Side-chain edits in an antibody Fv modelled against Escherichia coli maltodextrin glucosidase

The site on maltodextrin glucosidase posed a mixed chemical problem. Its strands and loops placed nonpolar side chains beside acids, amides and exposed backbone, so a binder had to cover the nonpolar surface while supplying partners for the polar groups. All structures and outcomes described here were computed, and none was measured in an experiment.

Target sequence, possibly one domain of the enzyme: MLYAEDNVVVFVRVLNQQRVLVAINRGEACEVVLPASPFLNVAQWQRKEGHGQLTNGILALPAISATVWMN

Starting Fv, heavy and light variable domains: VH: QVQLKESGPGLVQPSQTLSLTCTVSGFSLTNHPVNWVRQATGRGLEWMGGVGADGGPTYNSALKSRLTITRDTSKSQVFLKMHSLQSEDTATYYCARRGSRGRIIQRGLVAWGQGTTVTVSS VL: DIQMTQSPASLSASLGETVTIECRASEDIGQILAWYQQKPGKSPQLLIYNADRLATGVPSRFSGSGSGTQYSLKINSLQSEDVASYFCQHEELNKYTFGGGTKLELK

Folding the sequences together gives this model.
């Protein structure tokens, strides 16, 4: 669990050697600053579902959305 | 209290490199991006670039070729270096930060430094 | 790149009047627009974000509106302390674009 507050939940799941980053926003469009973590090396993440964006440690989430990245 | 303060030389000669420092307090650079904005006397505001919470920079495309923005998180400082100065670079330089509630960042630059004036003349 | 065009460039008005400042974006910006006030000799201060949301401590005589490419800042009942330059601004992916500014003076 990386972040859970108000309408936003962000977490990483690890299954064997595959990592999945999930961001869920149940509210208005928002931007979340993510904590420093070795699991968040953005250059290795590929967005597989949704329209959220992760740039320079900022996670931009559309309103009422779910976004999934994998590496 | 969130505070930002710019410092650097007041007078610089053409073709030289500008070096500016933004010293911040009341927040961690690992939690908040910091941006540089300049303003020539009697003119508009120009976003120059910034450094993200992860240390990655973002630049105005018009300035990218001569601009480098870095930081030192242990000193709570953000640095701006700009090469090949010309008279058009005479301006007040500000550093600024968006507002936040926890890790949710709000839109708009709510916290600004007082600015530092740089004159480029021979 | 998105361009922001403000009008008018300068404006004179009397105390108590209502003034409107316009900002036009080169494409639909989805109400991701802020307004700043800059008093002479001071740093800019945020007035409005997301097109119509007042920043903390901003008097209710300020209001913002608009959608798509057209946005406005309205100042009701102009006060002497409202003499300033006003800037609109769009942001996207940690990039910022300012309008050219509007200088407001008292008649």
């Amino acid at each position: 669990m990386l972040y859970a507050e108000d309408n936003v939940v962000v977490f990483v799941r690890v299954l064997n050697q595959q990592r999945v980053l999930v961001a869920i926003n149940r509210g208005e469009a928002c931007e979340v600053v993510l904590p420093a973590s070795p699991f968040l090396n953005v250059a290795q993440w590929q967005r597989k579902e949704g329209h959220g964006q992760l740039t320079n440690g900022i996670l931009a989430l559309p309103a009422i959305s779910a976004t999934v990245w994998m590496n | 209290q969130v505070q930002l303060k710019e410092s650097g030389p007041g007078l610089v000669q053409p073709s030289q490199t500008l070096s500016l420092t933004c010293t911040v307090s009341g927040f961690s650079l690992t939690n908040h991006p910091v941006n540089w904005v300049r303003q020539a006397t009697g003119r508009g505001l120009e976003w120059m670039g910034g450094v993200g919470a992860d240390g990655g920079p973002t630049y105005n495309s018009a300035l990218k070729s001569r601009l480098t923005i870095t930081r030192d998180t242990s000193k709570s400082q953000v640095f701006l270096k700009m090469h090949s100065l010309q008279s058009e670079d005479t301006a007040t330089y500000y550093c600024a930060r968006r507002g936040s509630r926890g890790r949710i960042i709000q839109r708009g630059l709510v916290a600004w430094g007082q600015g530092t004036t740089v004159t480029v003349s021979s | 790149d998105i361009q922001m065009t403000q009008s008018p460039a300068s404006l004179s008005a009397s105390l108590g009047e209502t003034v409107t400042i316009e900002c036009r974006a080169s494409e639909d910006i989805g109400q991701i627009l802020a307004w700043y006030q800059q008093k002479p000799g001071k740093s800019p201060q945020l007035l409005i974000y997301n097109a119509d949301r007042l920043a903390t401590g901003v008097p209710s005589r300020f209001s913002g509106s608009g959608s798509g490419t057209q946005y406005s800042l309205k100042i009701n009942s102009l006060q002497s302390e409202d003499v300033a330059s006003y800037f609109c601004q769009h942001e996207e992916l940690n990039k910022y674009t300012f309008g050219g500014g509007t200088k407001l003076e008292l008649k």

Binder residues carry the prefix H: or L: for the heavy or light chain, and target residues carry none. Numbering is sequential along each chain and follows no antibody scheme. In the starting model, CDR-H3 ran along Glu31 and Val33, CDR-H2 met Asn56, CDR-H1 touched Ile58, and CDR-L3 reached Gln53. Each candidate made one edit to the reference, the best design up to that point.

With L:N94Q, in CDR-L3, predicted affinity rose. The asparagine had only grazed Thr55, Asn56 and Ile58, whereas glutamine hydrogen-bonded to the Thr55 backbone and rested against Ile58. The extra methylene probably gave the amide the reach it needed. This candidate became the reference.

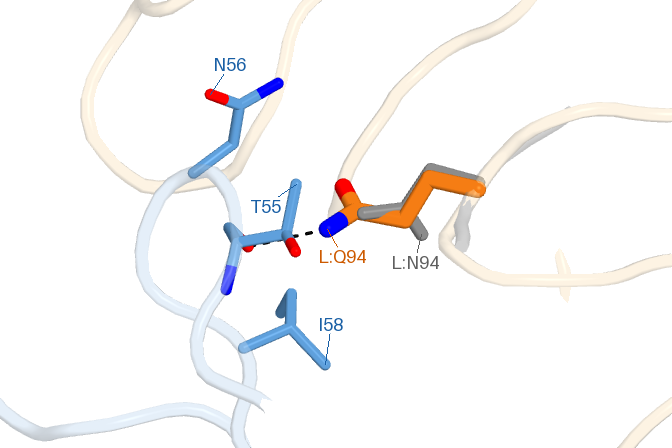
L:N94Q beside Thr55, Asn56 and Ile58, with the old side chain in gray, the new one in orange and target residues in blue. Here and below, any dashes link polar atoms that lie close in one sampled model; some don't hold up in repeat predictions, and the text doesn't count them.

H:G52L, in CDR-H2, was strongly disfavored by the calculation. Glycine had made only glancing contact with Asn56, and with leucine no reliable binding arrangement emerged. The loop may have needed the small size or backbone freedom of glycine.

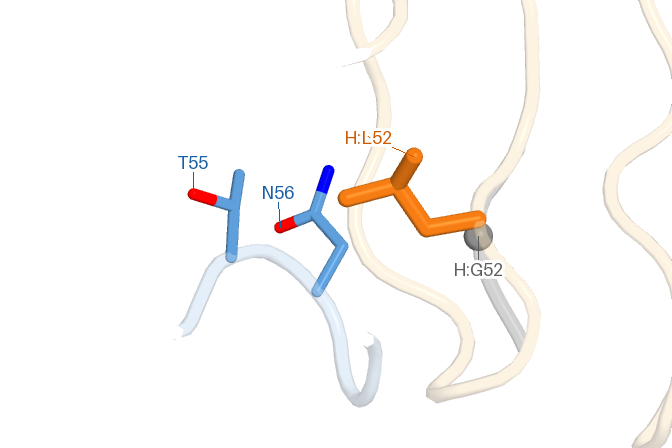
H:G52L near Thr55 and Asn56, with the variant laid onto the earlier design's pose.

Predicted affinity rose with H:A53P, at the next position in CDR-H2. Alanine had formed a backbone-to-backbone hydrogen bond with Asn56. Proline lost that bond but settled against Val33 and Ile58, and H:Ile104 gained contact with Val32. The added nonpolar contact, perhaps helped by a stiffer loop, apparently outweighed the loss. The edit joined L:N94Q in the reference.

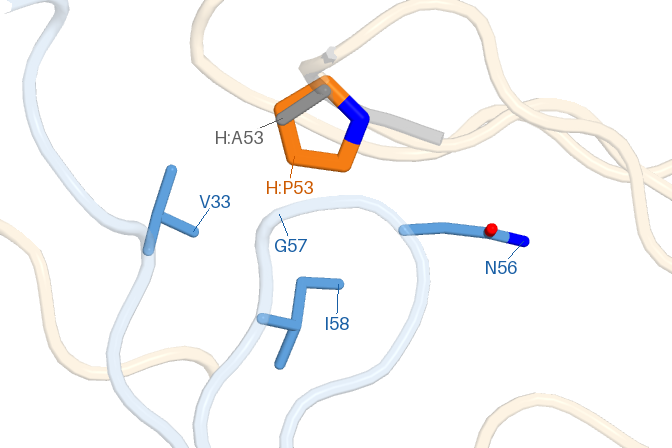
H:A53P with Val33, Asn56, Gly57 and Ile58.

The CDR-H3 edit H:I105P caused a large fall in predicted affinity. Isoleucine had lain against Val33 and Ile58 while its backbone hydrogen-bonded to that of Glu31. Proline merely touched Glu31, the binder shifted, and H:Arg103 lost its hold on Tyr3 and Val33. Lacking a backbone NH, proline was probably ill suited to pairing with a strand.

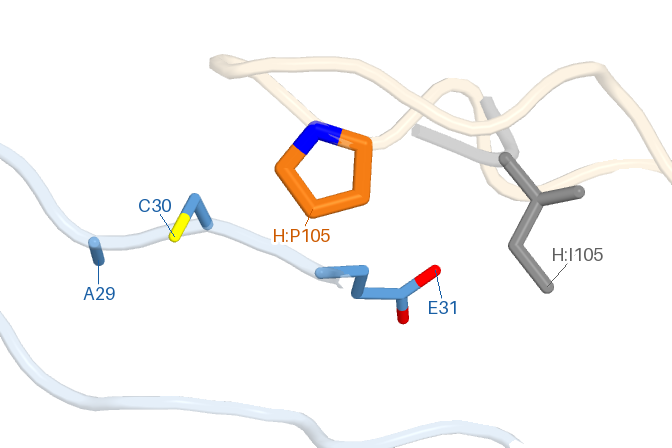
H:I105P near Ala29, Cys30 and Glu31, with the old binder laid onto the new pose.

The calculation disfavored H:P33K, in CDR-H1. Proline had sat against Ile58, but lysine only brushed that residue and Asn56. Although L:Gln94 gained contact with Thr55, H:Pro57 lost its backbone hydrogen bond to Asn56, and H:Ile104 left Cys30 and Val32. The longer side chain seemed to unsettle the neighboring loops.

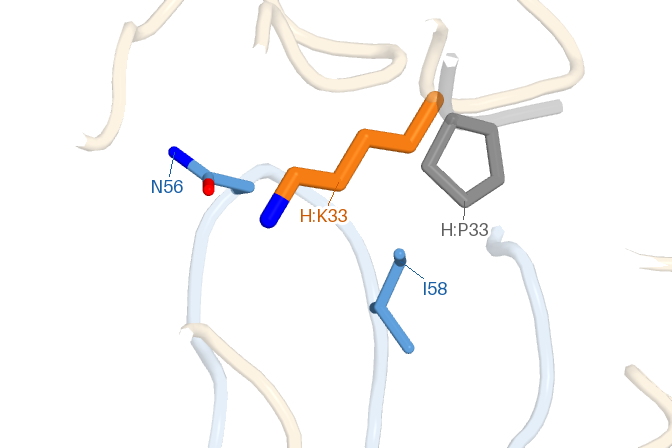
H:P33K with Asn56 and Ile58.

For H:P53K, predicted affinity fell steeply. The proline's contacts with Val33 and Ile58 gave way to a model with no dependable placement of the binder. A long, charged side chain was presumably a poor match for a nonpolar spot that had accommodated alanine and proline.

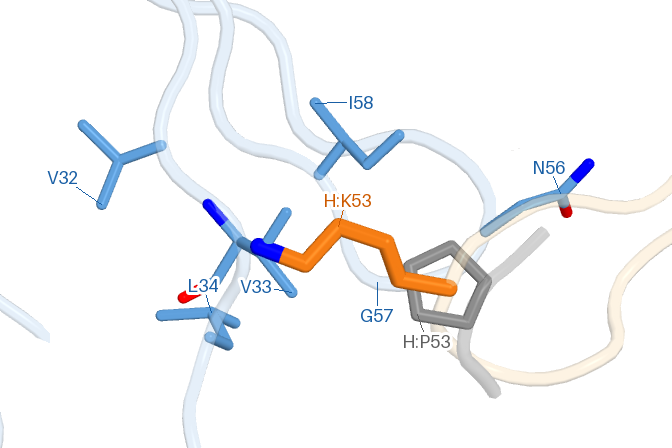
H:P53K near Val32 to Leu34 and Asn56 to Ile58, with the variant laid onto the earlier design's pose.

H:R103K, in CDR-H3, sharply lowered predicted affinity. Arginine had contacted Tyr3 and Pro35 and bonded to the Val33 backbone through both its main chain and its side chain. Lysine kept the Tyr3 contact and the main-chain bond but lost the others. H:Pro57 and H:Thr58 also lost their bonds to Asn56, and H:Ile104 left Cys30. Positive charge alone evidently could not replace the flat, hydrogen-bonding guanidinium group.

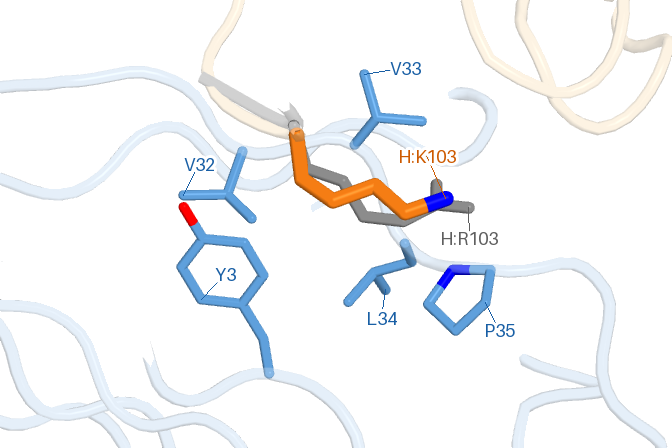
H:R103K with Tyr3 and Val32 to Pro35.

The calculation weighed heavily against H:I105H. Histidine held no lasting contact with the target, giving up the isoleucine's backbone bond to Glu31 and its fit against Val33 and Ile58. The binder moved, and H:Arg103 again came away from Tyr3 and Val33. Since histidine has a backbone NH, this result suggested that an aliphatic side chain was also needed to hold the loop in place.

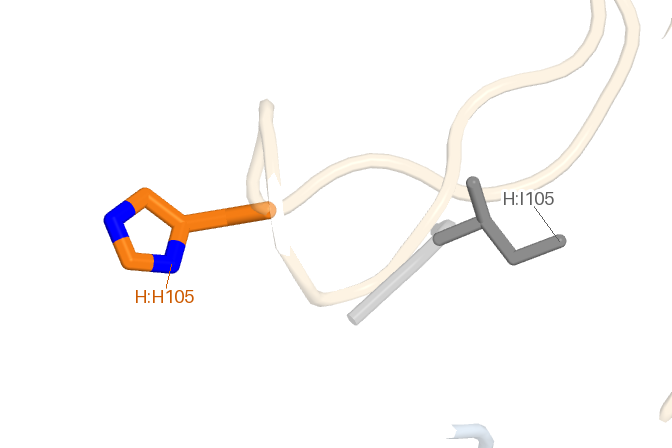
H:I105H, with the old binder laid onto the new pose and no target residue close enough to draw.

L:L93I left predicted affinity essentially unchanged. In CDR-L3, leucine had leaned on Gln53, while isoleucine leaned on Thr55 and Ala60. The exchanged contacts appeared to be of similar value, and the reference kept leucine.

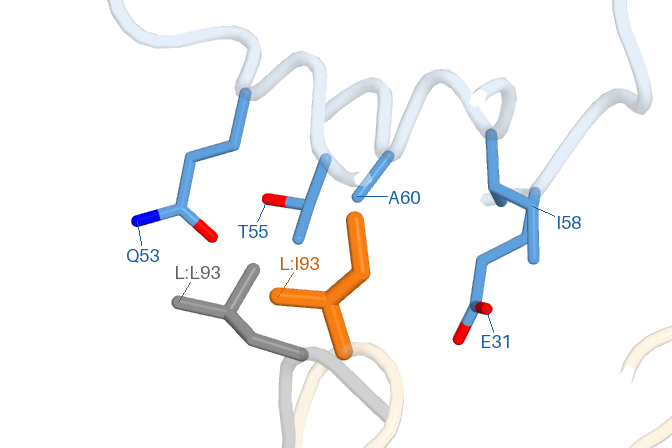
L:L93I with Glu31, Gln53, Thr55, Ile58 and Ala60.

The CDR-H2 edit H:P57E was neither favored nor disfavored by the calculation. The proline backbone had hydrogen-bonded to Asn56, which glutamate scarcely reached, and the backbone bond from H:Gly56 disappeared too. The contacts did not explain why these losses cost so little.

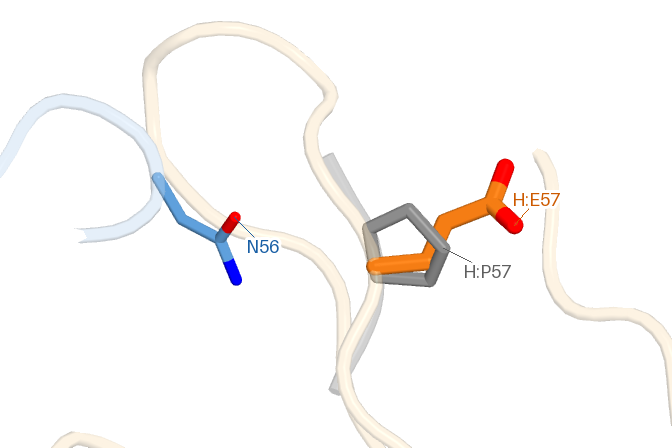
H:P57E beside Asn56.

Predicted affinity held about level with L:R53N, in CDR-L2. Arginine had formed a salt bridge with Glu28, and asparagine found no stable partner. H:Ile104 lost contact with Tyr3, but L:Glu91 no longer lay near the like charge of Glu31. That relief may have offset the losses, or the bridge may have contributed little.

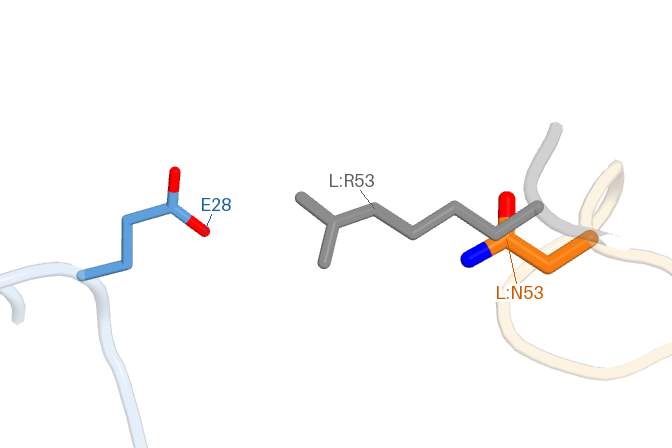
L:R53N beside Glu28.

H:R98H, at the base of CDR-H3, brought a steep drop in predicted affinity. The arginine's salt bridge with Glu31 vanished, and the shorter, mostly neutral histidine made no persistent contact. H:Arg103 gained nonpolar contact with Val33 but lost its side-chain bond to that residue's backbone. The H:Pro57 bond to Asn56 and the H:Ile104 contact with Cys30 also went, suggesting that the bridge helped position the wider interface.

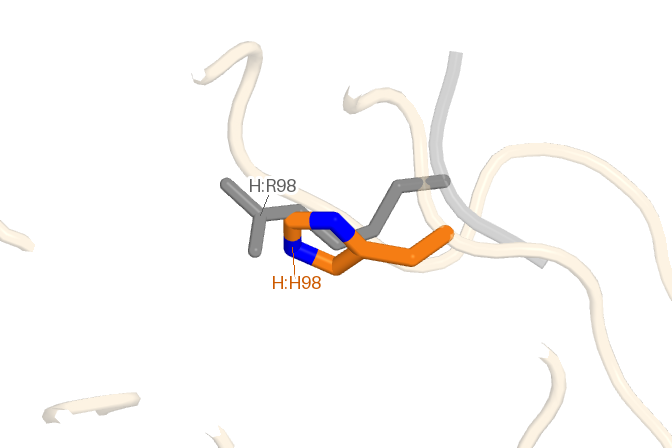
H:R98H, with the old binder laid onto the new pose and no target residue near enough to draw.

H:R103S was strongly disfavored in the calculation. Like lysine, serine retained the Tyr3 contact and main-chain pairing with Val33, but lost the arginine's Pro35 contact and side-chain hydrogen bond. H:Ile104 also parted from Cys30 and Val32. Both replacements thus pointed to a need for the arginine side chain itself.

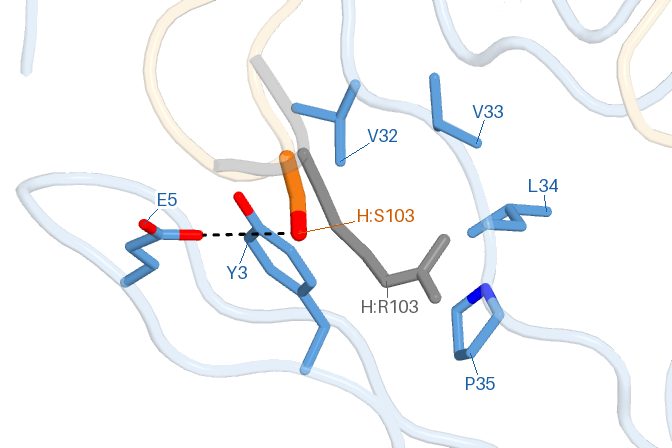
H:R103S with Tyr3, Glu5 and Val32 to Pro35.

After L:L93D, predicted affinity stayed much the same. Aspartate gave up the leucine's contact with Gln53 and made no lasting one of its own. Together with the isoleucine result, this implied that the side chain here added little.

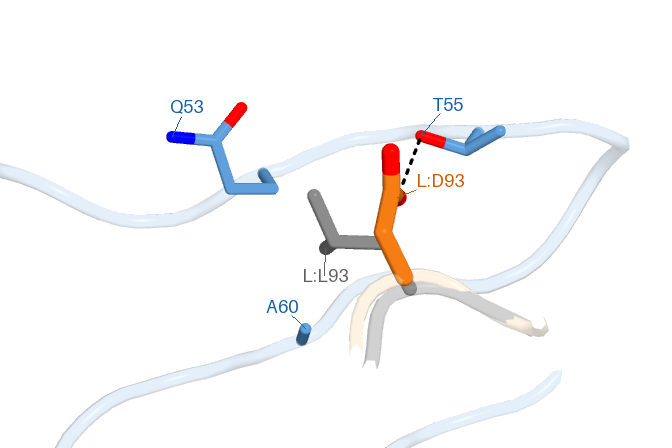
L:L93D with Gln53, Thr55 and Ala60.

Predicted affinity fell with H:P33F. Phenylalanine preserved the proline's contact with Ile58, and L:Gln94 gained a Thr55 contact and a hydrogen bond to Asn56. As with lysine here, however, H:Pro57 lost its bond to Asn56. Because that bond had been lost without penalty in H:P57E, the likelier cause was the loss of proline's compact, rigid shape.

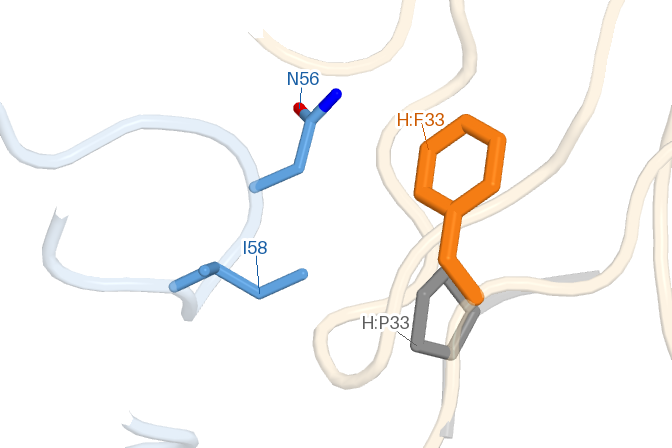
H:P33F with Asn56 and Ile58.

H:P57K made no appreciable difference to predicted affinity. Lysine hardly touched Asn56, and the backbone bonds to it from H:Pro57 and H:Gly56 were lost, just as with glutamate. Tolerance of either charge suggested a side chain facing mostly solvent.

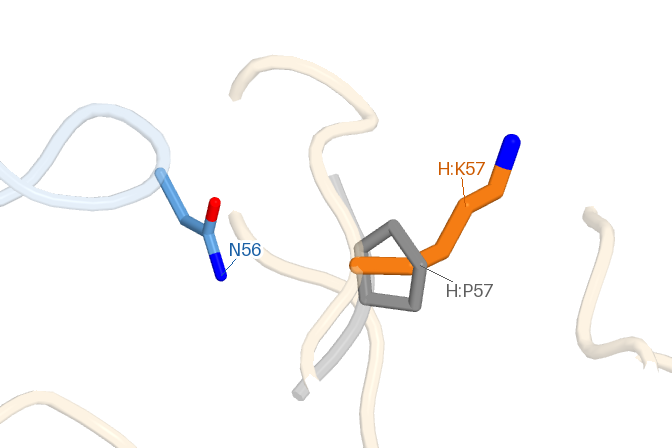
H:P57K beside Asn56.

The calculation was indifferent to H:R101N, in CDR-H3. Arginine had formed a salt bridge with Asp6, while asparagine did not engage the target consistently. This ion pair was probably exposed enough that water could replace it at little cost.

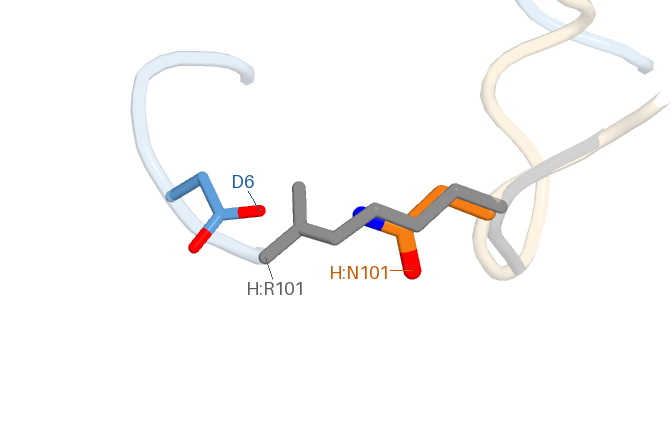
H:R101N beside Asp6.

H:I105L was favored by the calculation. Leucine kept the isoleucine's backbone bond to Glu31 and its contacts with Val33 and Ile58, so the contacts alone did not account for the gain. Moving the branch away from the backbone may have improved the fit while preserving the NH and aliphatic surface, a combination that neither proline nor histidine had offered. The candidate became the reference.

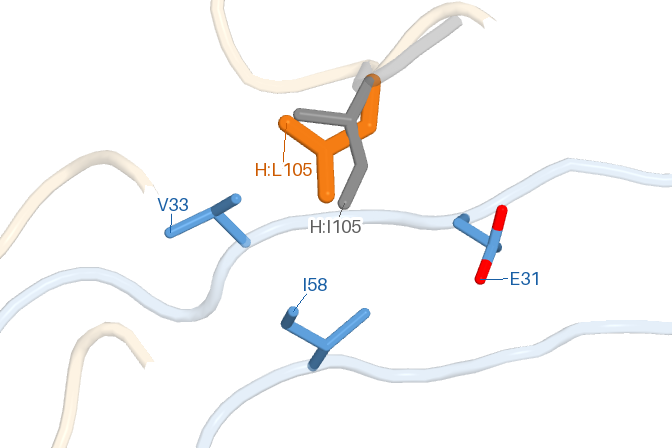
H:I105L with Glu31, Val33 and Ile58.

The best design overall carried L:N94Q, H:A53P and H:I105L. Its predicted affinity was far above that of the starting Fv, and its interface was modelled with confidence.

Final sequence: VH: QVQLKESGPGLVQPSQTLSLTCTVSGFSLTNHPVNWVRQATGRGLEWMGGVGPDGGPTYNSALKSRLTITRDTSKSQVFLKMHSLQSEDTATYYCARRGSRGRILQRGLVAWGQGTTVTVSS VL: DIQMTQSPASLSASLGETVTIECRASEDIGQILAWYQQKPGKSPQLLIYNADRLATGVPSRFSGSGSGTQYSLKINSLQSEDVASYFCQHEELQKYTFGGGTKLELK

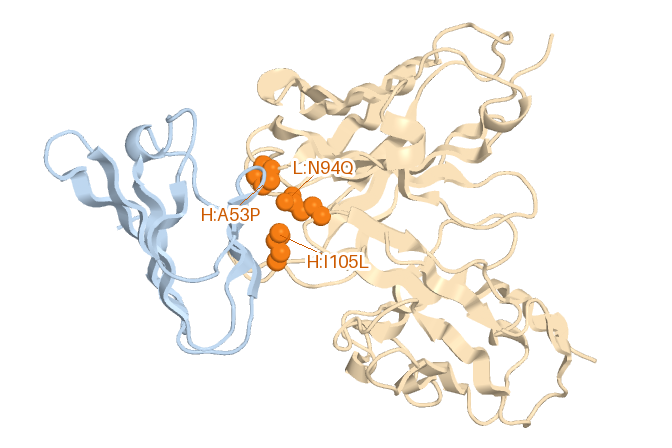
The whole final complex, with the target in pale blue, the binder in pale orange and the side chains that differ from the start as orange spheres.

Taken together, the predictions favored a binder that paired its CDR-H3 backbone with Glu31 and Val33 and covered Val33 and Ile58 with nonpolar side chains. Leucine served best at H:105, and compact proline at H:33 and H:53. They favored arginine at H:98 for the Glu31 salt bridge, arginine at H:103 for Pro35 and the Val33 backbone, and glutamine at L:94 to reach the Thr55 backbone. The side chains at H:57 and L:93, and the salt bridges to Asp6 and Glu28, appeared to matter little. The changes to avoid, according to the calculation, were added bulk at H:33 or H:52, a long charged residue at H:53, proline or a polar ring at H:105, and replacement of the arginine at H:98 or H:103.